Biochemist: The target is a GNAT family acetyltransferase from Betaproteobacteria.

Target sequence: MLQWQDWQTAPAALLDALDSGLHAANLAAAPLDEVQALVCSVHDAAGRLLGGALGRSWGQCAELQQLWVCAEQRRQGLGSALLMRFEALAARRGCTQVYLETFSFQAPGLYLRHGYREVSALRGFPQGIVKYLLQRPLDPA

Starting minibinder: MTKKEVFDLFERKLDEKTDGKSESDKYVRRLLAKATDDESRDEAKRRMQFHFATAPKIDFRVLFLFEEVRDLMKALAQ

A model of the two together, with the target as the first chain:
């Protein structure tokens, strides 16, 4: 007879057992290519941070996870410049595509103007918010 | 350096540069606590690699430190 249990806070032993089981299966199936952080930033003449792009590469795919520009520099093209630099660094590393997830309230238009396409759109979030998965192919470096 | 010394350095840097609160930070610290010999250190390194490659959200402060550890571990394999 199967016993089903539901948890508000999972016991450590359960978390450890799931982690070990998933890791064993994943290690047997997944390639061992190394993940690498992929990071660029931009600063003023005094060395003050104005913005940055953070992501990672794994094999031929780069994921942009954070793109930020300080409030004083927003809407002045710095976000586009950081995105293009991130893409160039990814291409130099051998990546053939960049992807990201973004919500409808986080300015997806920036990415669409840079040639990203919608791979999927998930609906059902509050206030009509949509979560997009966006992707762009990269030209060879 | 030994693998133990590399992992001890990693733990010190985590204590200095992170606050233990992100999922990456918690997971890495849990792996460090269980890594008590060179085989378990090699296994911990592989689990960290998979976490940083596949988790939906990662802590880049921890990833940068892991990359240093990975480089040091490669040098020891020479």
């Amino acid at each position: 007879m199967l016993q089903w249990q539901d948890w508000q806070t999972a016991p450590a032993a359960l978390l450890d057992a799931l982690d070990s089981g998933l890791h064993a299966a994943n290690l047997a199936a997944a390639p061992l290519d190394e993940v690498q952080a992929l990071v660029c930033s931009v600063h003023d003449a005094a060395g003050r941070l104005l913005g940055g792009a953070l992501g990672r590469s794994w094999g031929q795919c780069a994921e942009l996870q954070q793109l930020w520009v300080c409030a004083e520099q927003r809407r002045q093209g710095l976000g586009s410049a950081l995105l293009m630099r991130f893409e160039a660094l990814a291409a130099r590393r051998g990546c053939t595509q960049v992807y990201l997830e973004t919500f409808s309230f986080q300015a997806p238009g920036l990415y669409l103007r840079h040639g990203y396409r919608e791979v999927s759109a998930l609906r059902g979030f509050p206030q009509g918010i949509v979560k997009y998965l966006l992707q762009r192919p990269l030209d060879p470096a | 350096m030994t693998k133990k010394e590399v992992f001890d350095l990693f733990e010190r840097k985590l204590d200095e540069k992170t606050d233990g609160k992100s999922e990456s930070d918690k997971y890495v610290r849990r792996l460090l606590a269980k890594a008590t010999d060179d085989e378990s250190r090699d296994e911990a390194k592989r689990r960290m690699q998979f976490h940083f490659a596949t988790a939906p959200k990662i802590d880049f402060r921890v990833l940068f430190l892991f990359e240093e550890v990975r480089d040091l571990m490669k040098a020891l394999a020479q």

Structural biologist: Every structure and outcome here is predicted, with no measurements behind it.

Biochemist: What happens when binder arginine 70 changes to lysine?

Structural biologist: Predicted affinity falls sharply. Arg70, in helix 4, packs against target Glu34, forms a salt bridge with it and hydrogen-bonds to the Val35 backbone. The lysine variant cannot be placed reliably, which suggests that positive charge alone cannot replace arginine's branched hydrogen-bonding group. The starting design remains the incumbent.

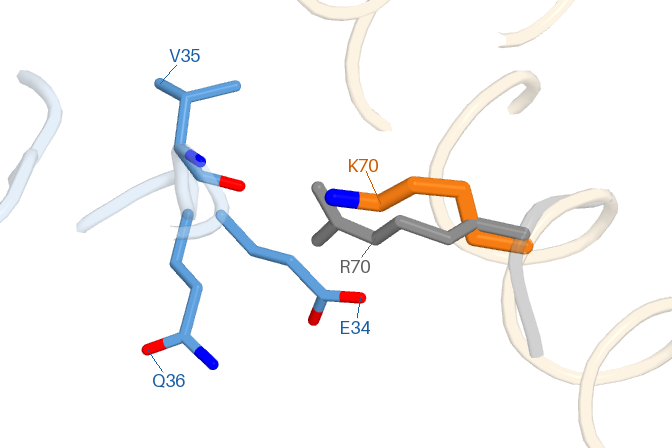
Binder arginine 70 (gray) to lysine (orange), overlaid on the earlier pose, with target Glu34, Val35 and Gln36 in blue. Dashes in these pictures mark polar contacts in a single prediction; some don't hold up in repeat predictions, and the text doesn't count them.

Biochemist: What about alanine 55 to threonine with leucine 63 to phenylalanine?

Structural biologist: The pair comes out ahead in the prediction and becomes the incumbent. Loop residue 55 keeps its backbone hydrogen bond to target Arg56. In helix 4, Leu63 touches only target Ala37, whereas Phe63 also covers Val35 and Gln36. Binder Ile58 gains packing and a backbone hydrogen bond with target Gln65. The broader ring plausibly helps, though neither mutation is tested alone.

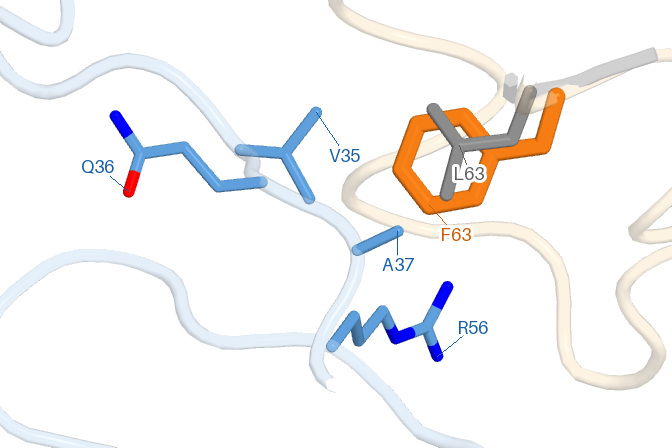
Leucine 63 to phenylalanine, beside target Val35, Gln36, Ala37 and Arg56.

Biochemist: And phenylalanine 64 to glutamate with arginine 70 to glutamine?

Structural biologist: They are predicted to be very harmful, leaving no dependable binding mode. Phe64, in helix 4, lies against target Ala37 and Val39, a nonpolar patch probably unsuited to a carboxylate. Glutamine also lacks the charge to pair with target Glu34. Either could be responsible.

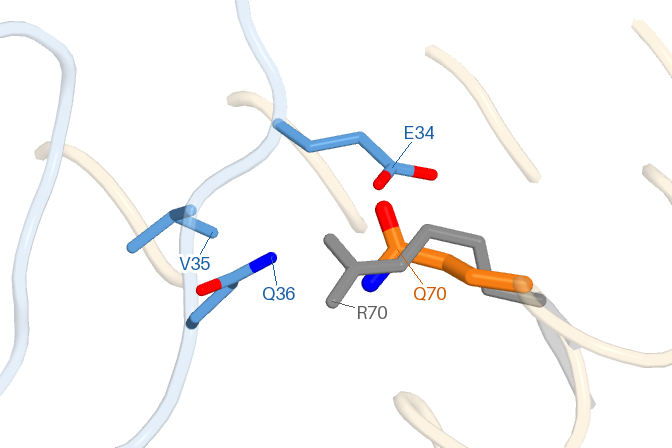
Arginine 70 to glutamine, near target Glu34, Val35 and Gln36.

Biochemist: Suppose arginine 70 to glutamine comes with threonine 55 to alanine instead?

Structural biologist: Predicted affinity drops steeply, and the binder's placement is uncertain. Alanine already supports the backbone bond to target Arg56 in the starting design, so losing Arg70's hold on target Glu34 and Val35 is the likelier cause.

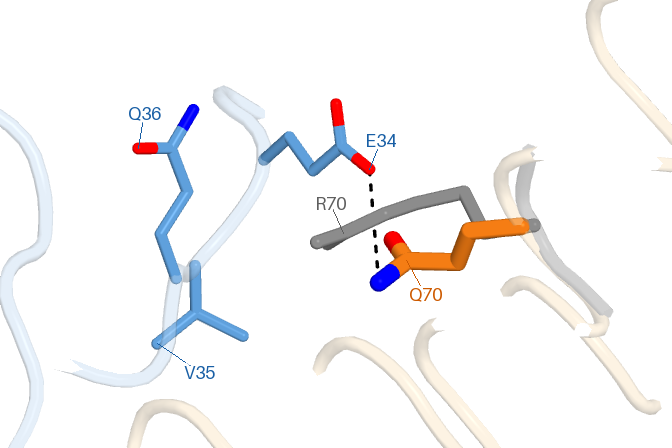
Arginine 70 to glutamine, with target Glu34 through Gln36.

Biochemist: How do arginine 47 to tyrosine and glutamate 67 to phenylalanine fare?

Structural biologist: They come out far behind in the prediction, without a trustworthy complex. In the incumbent, Arg47 of helix 3 forms a salt bridge with target Asp19 and leans on His23, while Glu67 of helix 4 hydrogen-bonds to the target's Ala37 backbone. The rings presumably sacrifice those polar links, but their effects cannot be separated.

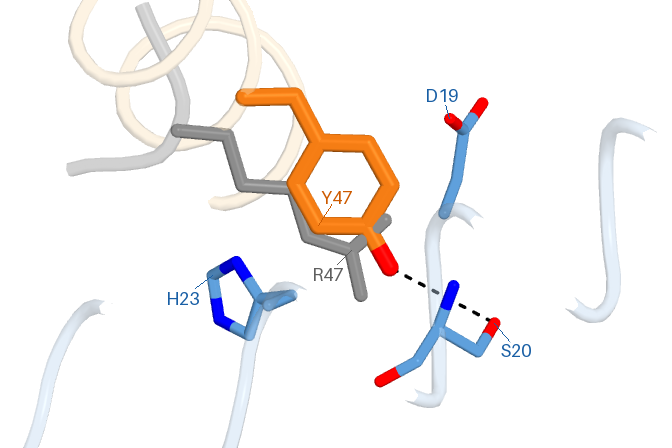
Arginine 47 to tyrosine, near target Asp19, Ser20 and His23.

Biochemist: What does arginine 70 to lysine do in the present incumbent?

Structural biologist: It is again predicted to be very harmful. No reliable arrangement emerges, so Thr55 and Phe63 apparently cannot compensate for disturbing the contacts with target Glu34 and Val35.

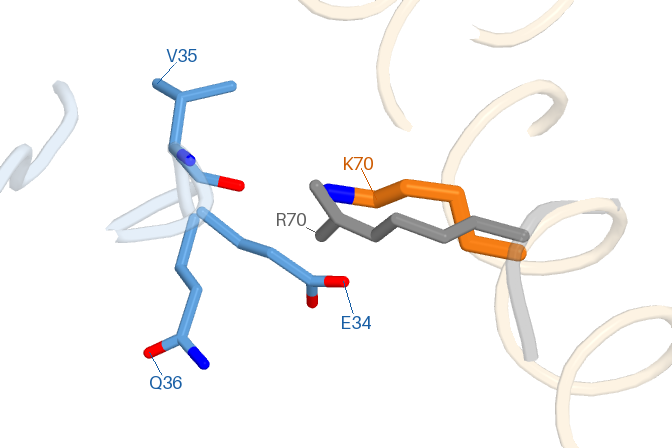
Arginine 70 to lysine, overlaid on the earlier pose beside target Glu34, Val35 and Gln36.

Biochemist: What about arginine 47 to asparagine with alanine 53 to tyrosine?

Structural biologist: Predicted affinity falls a long way, and the docking is unresolved. Ala53, in helix 3, nestles against target Val35 and Trp58 while its backbone bonds to Arg56. Tyrosine may be too bulky there, though asparagine also gives up the charge that pairs with target Asp19.

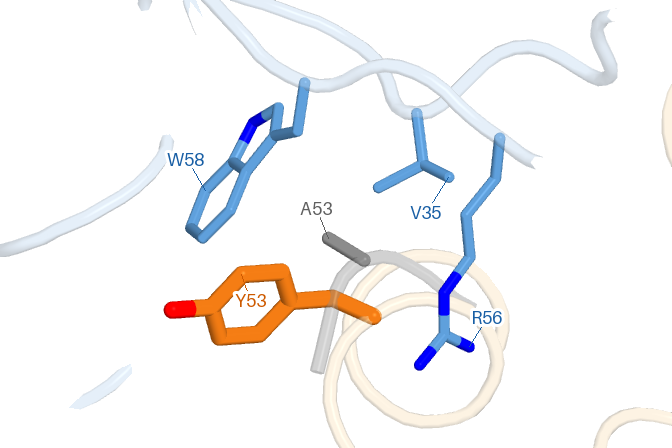
Alanine 53 to tyrosine, among target Val35, Arg56 and Trp58.

Biochemist: And phenylalanine 60 to tyrosine?

Structural biologist: Predicted affinity is about level, so the incumbent stays. Phe60, in helix 4, rests against target Leu54, Gly55 and Gln65. Tyrosine reaches Ala37 and hydrogen-bonds to Gln65 and the Gly55 backbone, but binder Ile58 loses its own bond to Gln65. The gains and loss may cancel.

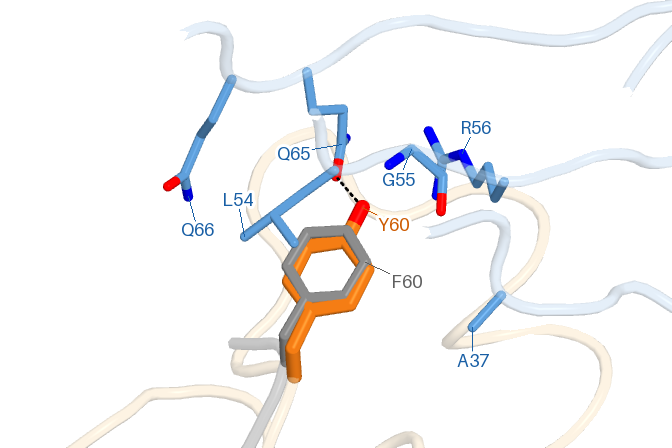
Phenylalanine 60 to tyrosine, with target Ala37, Leu54, Gly55 and Gln65.

Biochemist: What follows from glutamine 49 to asparagine?

Structural biologist: Predicted affinity rises, making this the incumbent. Gln49, in helix 3, lies against target Glu34 and Val35, whereas Asn49 hydrogen-bonds to the backbones of Asp33 and Val35. The shorter amide seems better placed to meet this loop's main chain. Binder Phe50 also gains contact with target Trp58.

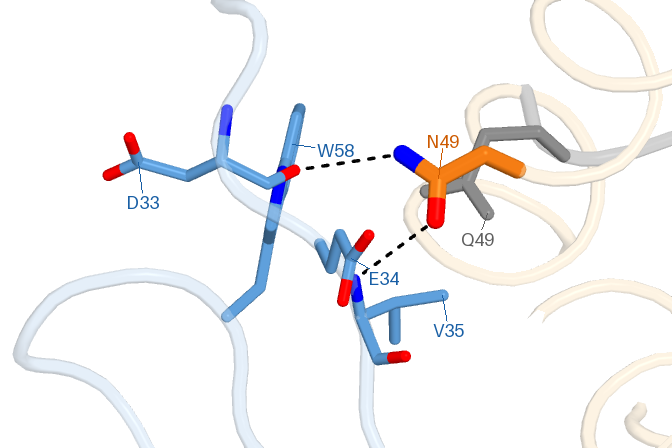
Glutamine 49 to asparagine, beside target Asp33, Glu34, Val35 and Trp58.

Biochemist: Then asparagine 49 to methionine?

Structural biologist: That lands far behind in the prediction. Methionine only grazes target Val35 and has no amide to keep the bonds to the Asp33 and Val35 backbones, which probably explains the loss.

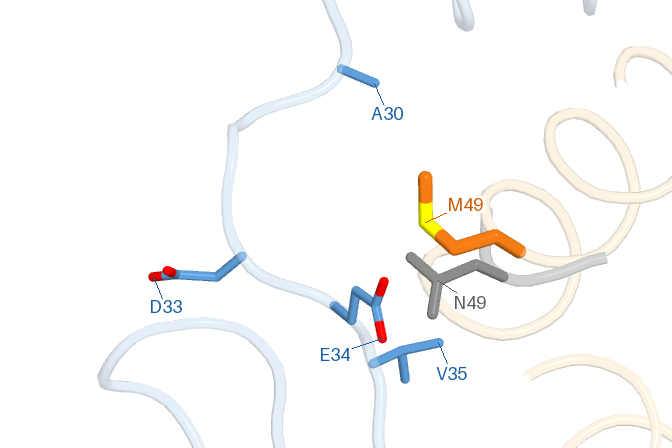
Asparagine 49 to methionine, near target Ala30, Asp33, Glu34 and Val35.

Biochemist: How about tyrosine 27 to leucine with arginine 70 to asparagine?

Structural biologist: Predicted affinity falls heavily. Position 27, in helix 2, has no lasting target contact either way, while Asn70 merely brushes target Glu34, making it the stronger suspect. Binder Ala53 also loses its backbone bond to target Arg56. Binder Lys45 gains a salt bridge to Glu34 and Asn49 packs against it, apparently without making up the difference.

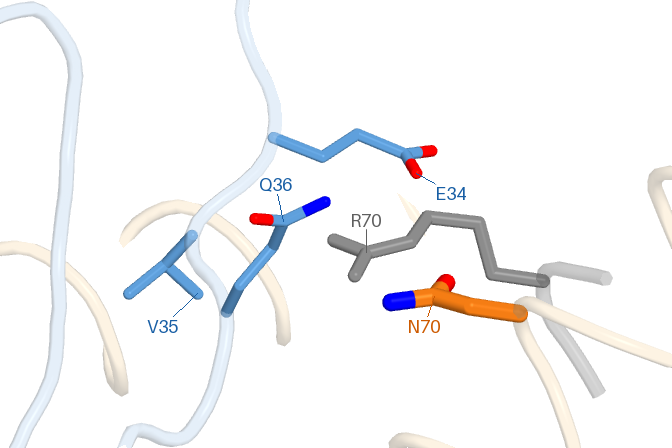
Arginine 70 to asparagine, beside target Glu34, Val35 and Gln36.

Biochemist: And asparagine 49 to tyrosine with phenylalanine 60 to tyrosine?

Structural biologist: This round is predicted to be very harmful, yielding no credible placement. Since Tyr60 alone is tolerated beside target Leu54 and Gly55, I suspect the ring at 49, which replaces the amide bonded to the target loop.

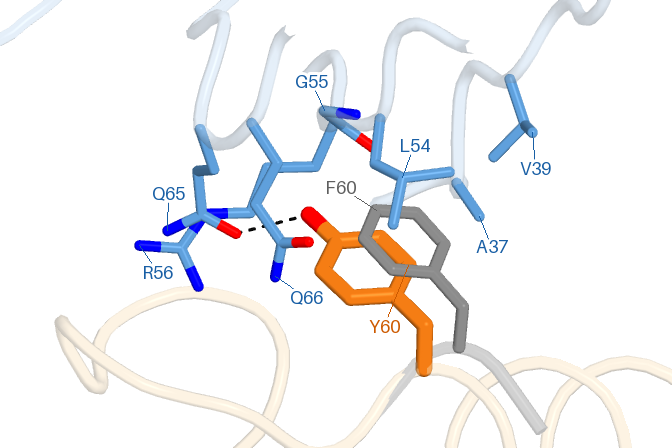
Phenylalanine 60 to tyrosine, near target Val39, Leu54, Gly55 and Gln65.

Biochemist: What does lysine 26 to glutamine do?

Structural biologist: It is predicted to be harmless, but brings no gain and is not kept. Neither side chain at this helix 2 position makes sustained contact with the target.

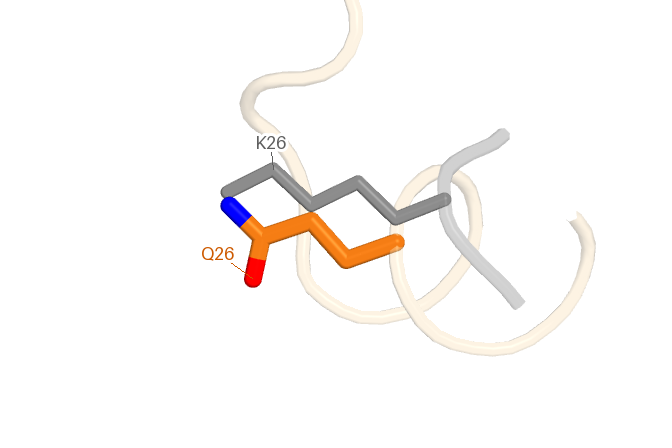
Lysine 26 to glutamine, with no target residue close enough to draw.

Biochemist: What about phenylalanine 52 to glutamine with lysine 74 to asparagine?

Structural biologist: They come out far behind in the prediction. Residue 52, in helix 3, retains its backbone bond to target Arg56. In helix 4, Lys74's packing and salt bridge with target Glu34 give way to a hydrogen bond, and binder Phe60 picks up target Gln66. The lost charge pairing may matter, but so may the missing ring.

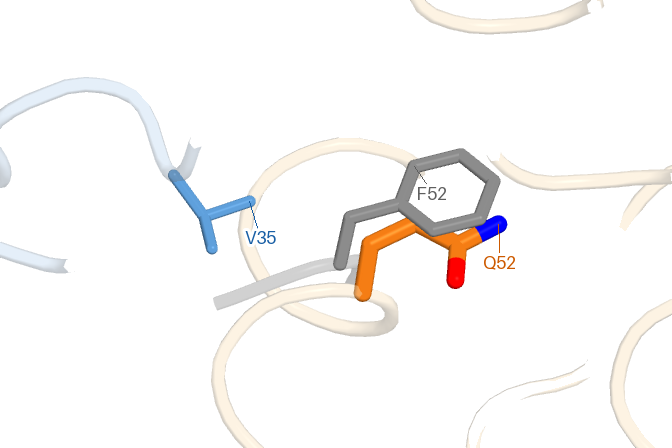
Phenylalanine 52 to glutamine, beside target Val35.

Biochemist: And alanine 53 to aspartate with phenylalanine 60 to histidine?

Structural biologist: Predicted affinity plunges, and no convincing complex forms. Aspartate would press a charge against target Val35 and Trp58, while histidine offers a smaller, more polar ring to Leu54 and Gly55. Both are plausible causes.

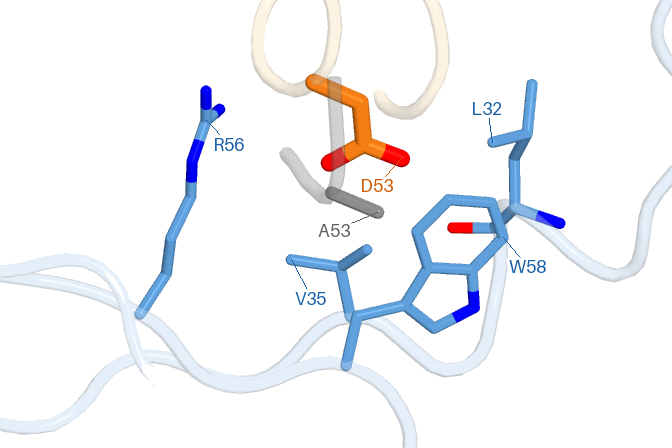
Alanine 53 to aspartate, among target Leu32, Val35, Arg56 and Trp58.

Biochemist: How do lysine 17 to alanine and asparagine 49 to glutamine fare?

Structural biologist: They are predicted to be harmful. Position 17, in helix 1, has no persistent target contact before or after. Gln49 rests against target Glu34 and Val35 without asparagine's bonds to the backbone, consistent with the earlier comparison of these amides.

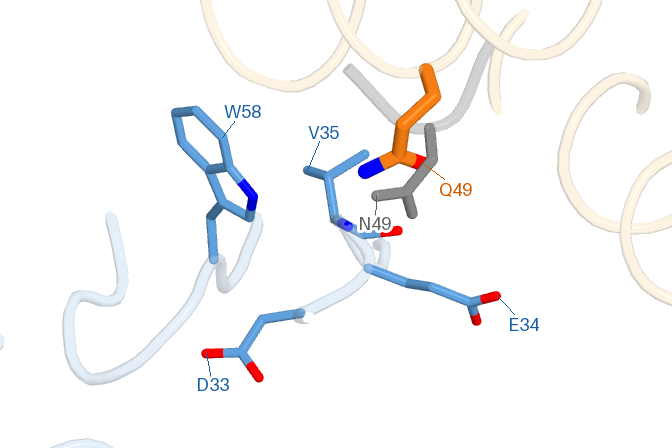
Asparagine 49 to glutamine, with target Asp33, Glu34, Val35 and Trp58.

Biochemist: And leucine 72 to lysine?

Structural biologist: Predicted affinity is essentially unchanged, and the incumbent stands. Although it belongs to helix 4, this position does not steadily engage the target with either residue.

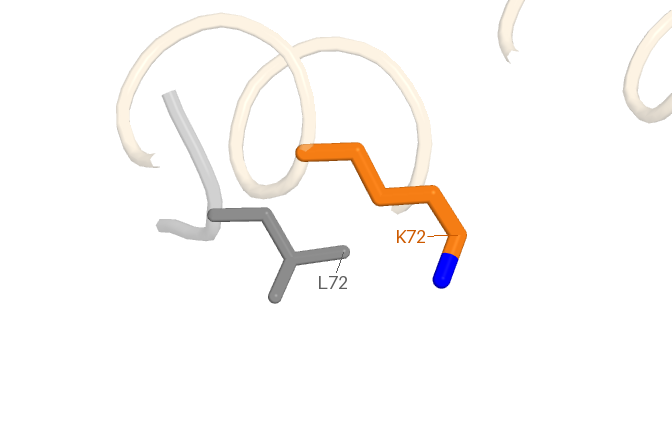
Leucine 72 to lysine, with no target residue in drawing range.

Biochemist: What about arginine 47 to methionine with phenylalanine 60 to tyrosine?

Structural biologist: The pair is predicted to be helpful and is kept. Arg47 by now only touches target His23, while Met47 extends along that helix to Asn26 and Leu27. Binder Glu43 and Arg46 also settle against Leu27, with Arg46 bonding to its backbone. Tyr60 adds packing with target Ala37 and Val39 and hydrogen bonds to Gln65 and the Gly55 backbone, as binder Ile58 again loses its Gln65 bond. Tyr60's earlier neutrality points to the flexible, nonpolar methionine or to the combination, but Met47 is never tested alone.

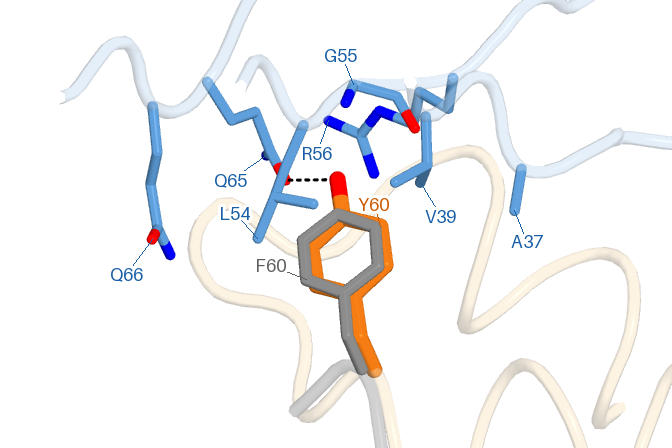
Phenylalanine 60 to tyrosine, among target Ala37, Val39, Leu54, Gly55 and Gln65.

Biochemist: Which design is best overall?

Structural biologist: This incumbent, which comes out far ahead of the start in the prediction. It carries Met47, Asn49, Thr55, Tyr60 and Phe63.

Final sequence: MTKKEVFDLFERKLDEKTDGKSESDKYVRRLLAKATDDESRDEAKRMMNFHFATTPKIDYRVFFLFEEVRDLMKALAQ

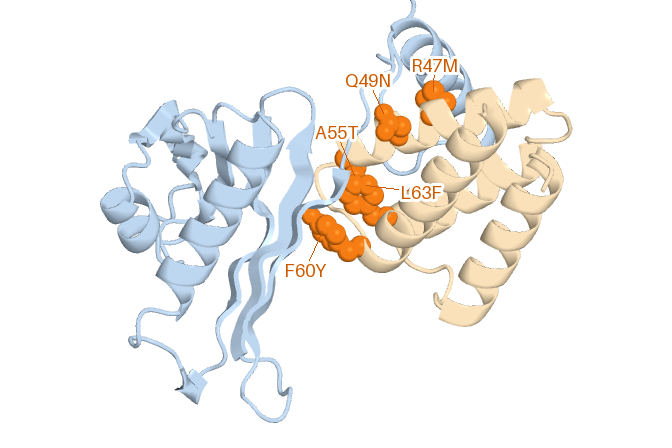
The final complex, with the target pale blue, the binder pale orange and side chains that differ from the start as orange spheres.

Biochemist: So what does this target want from a binder?

Structural biologist: The predictions favor precise polar contacts around the target's Asp33 to Val35 loop: a short amide at binder position 49 for its backbone, arginine specifically at 70 for Glu34 and the Val35 backbone, and probably a positive charge at 74.

They also favor a design with aromatic rings at binder positions 60, 63 and 64 over the target strands around Ala37, Val39 and Leu54. Binder Phe50, a small Ala53 and Thr54 meet target Trp58, while the binder backbone at 52, 53 and 55 bonds to target Arg56. With Tyr60 present, Met47 suits the target helix from His23 to Leu27.

The clearest things to avoid are replacing binder Arg70, even with lysine, and lengthening residue 49. Bulk or charge at 53, charge at 64 and a ring at 67 also look unfavorable, though that evidence comes only from paired mutations.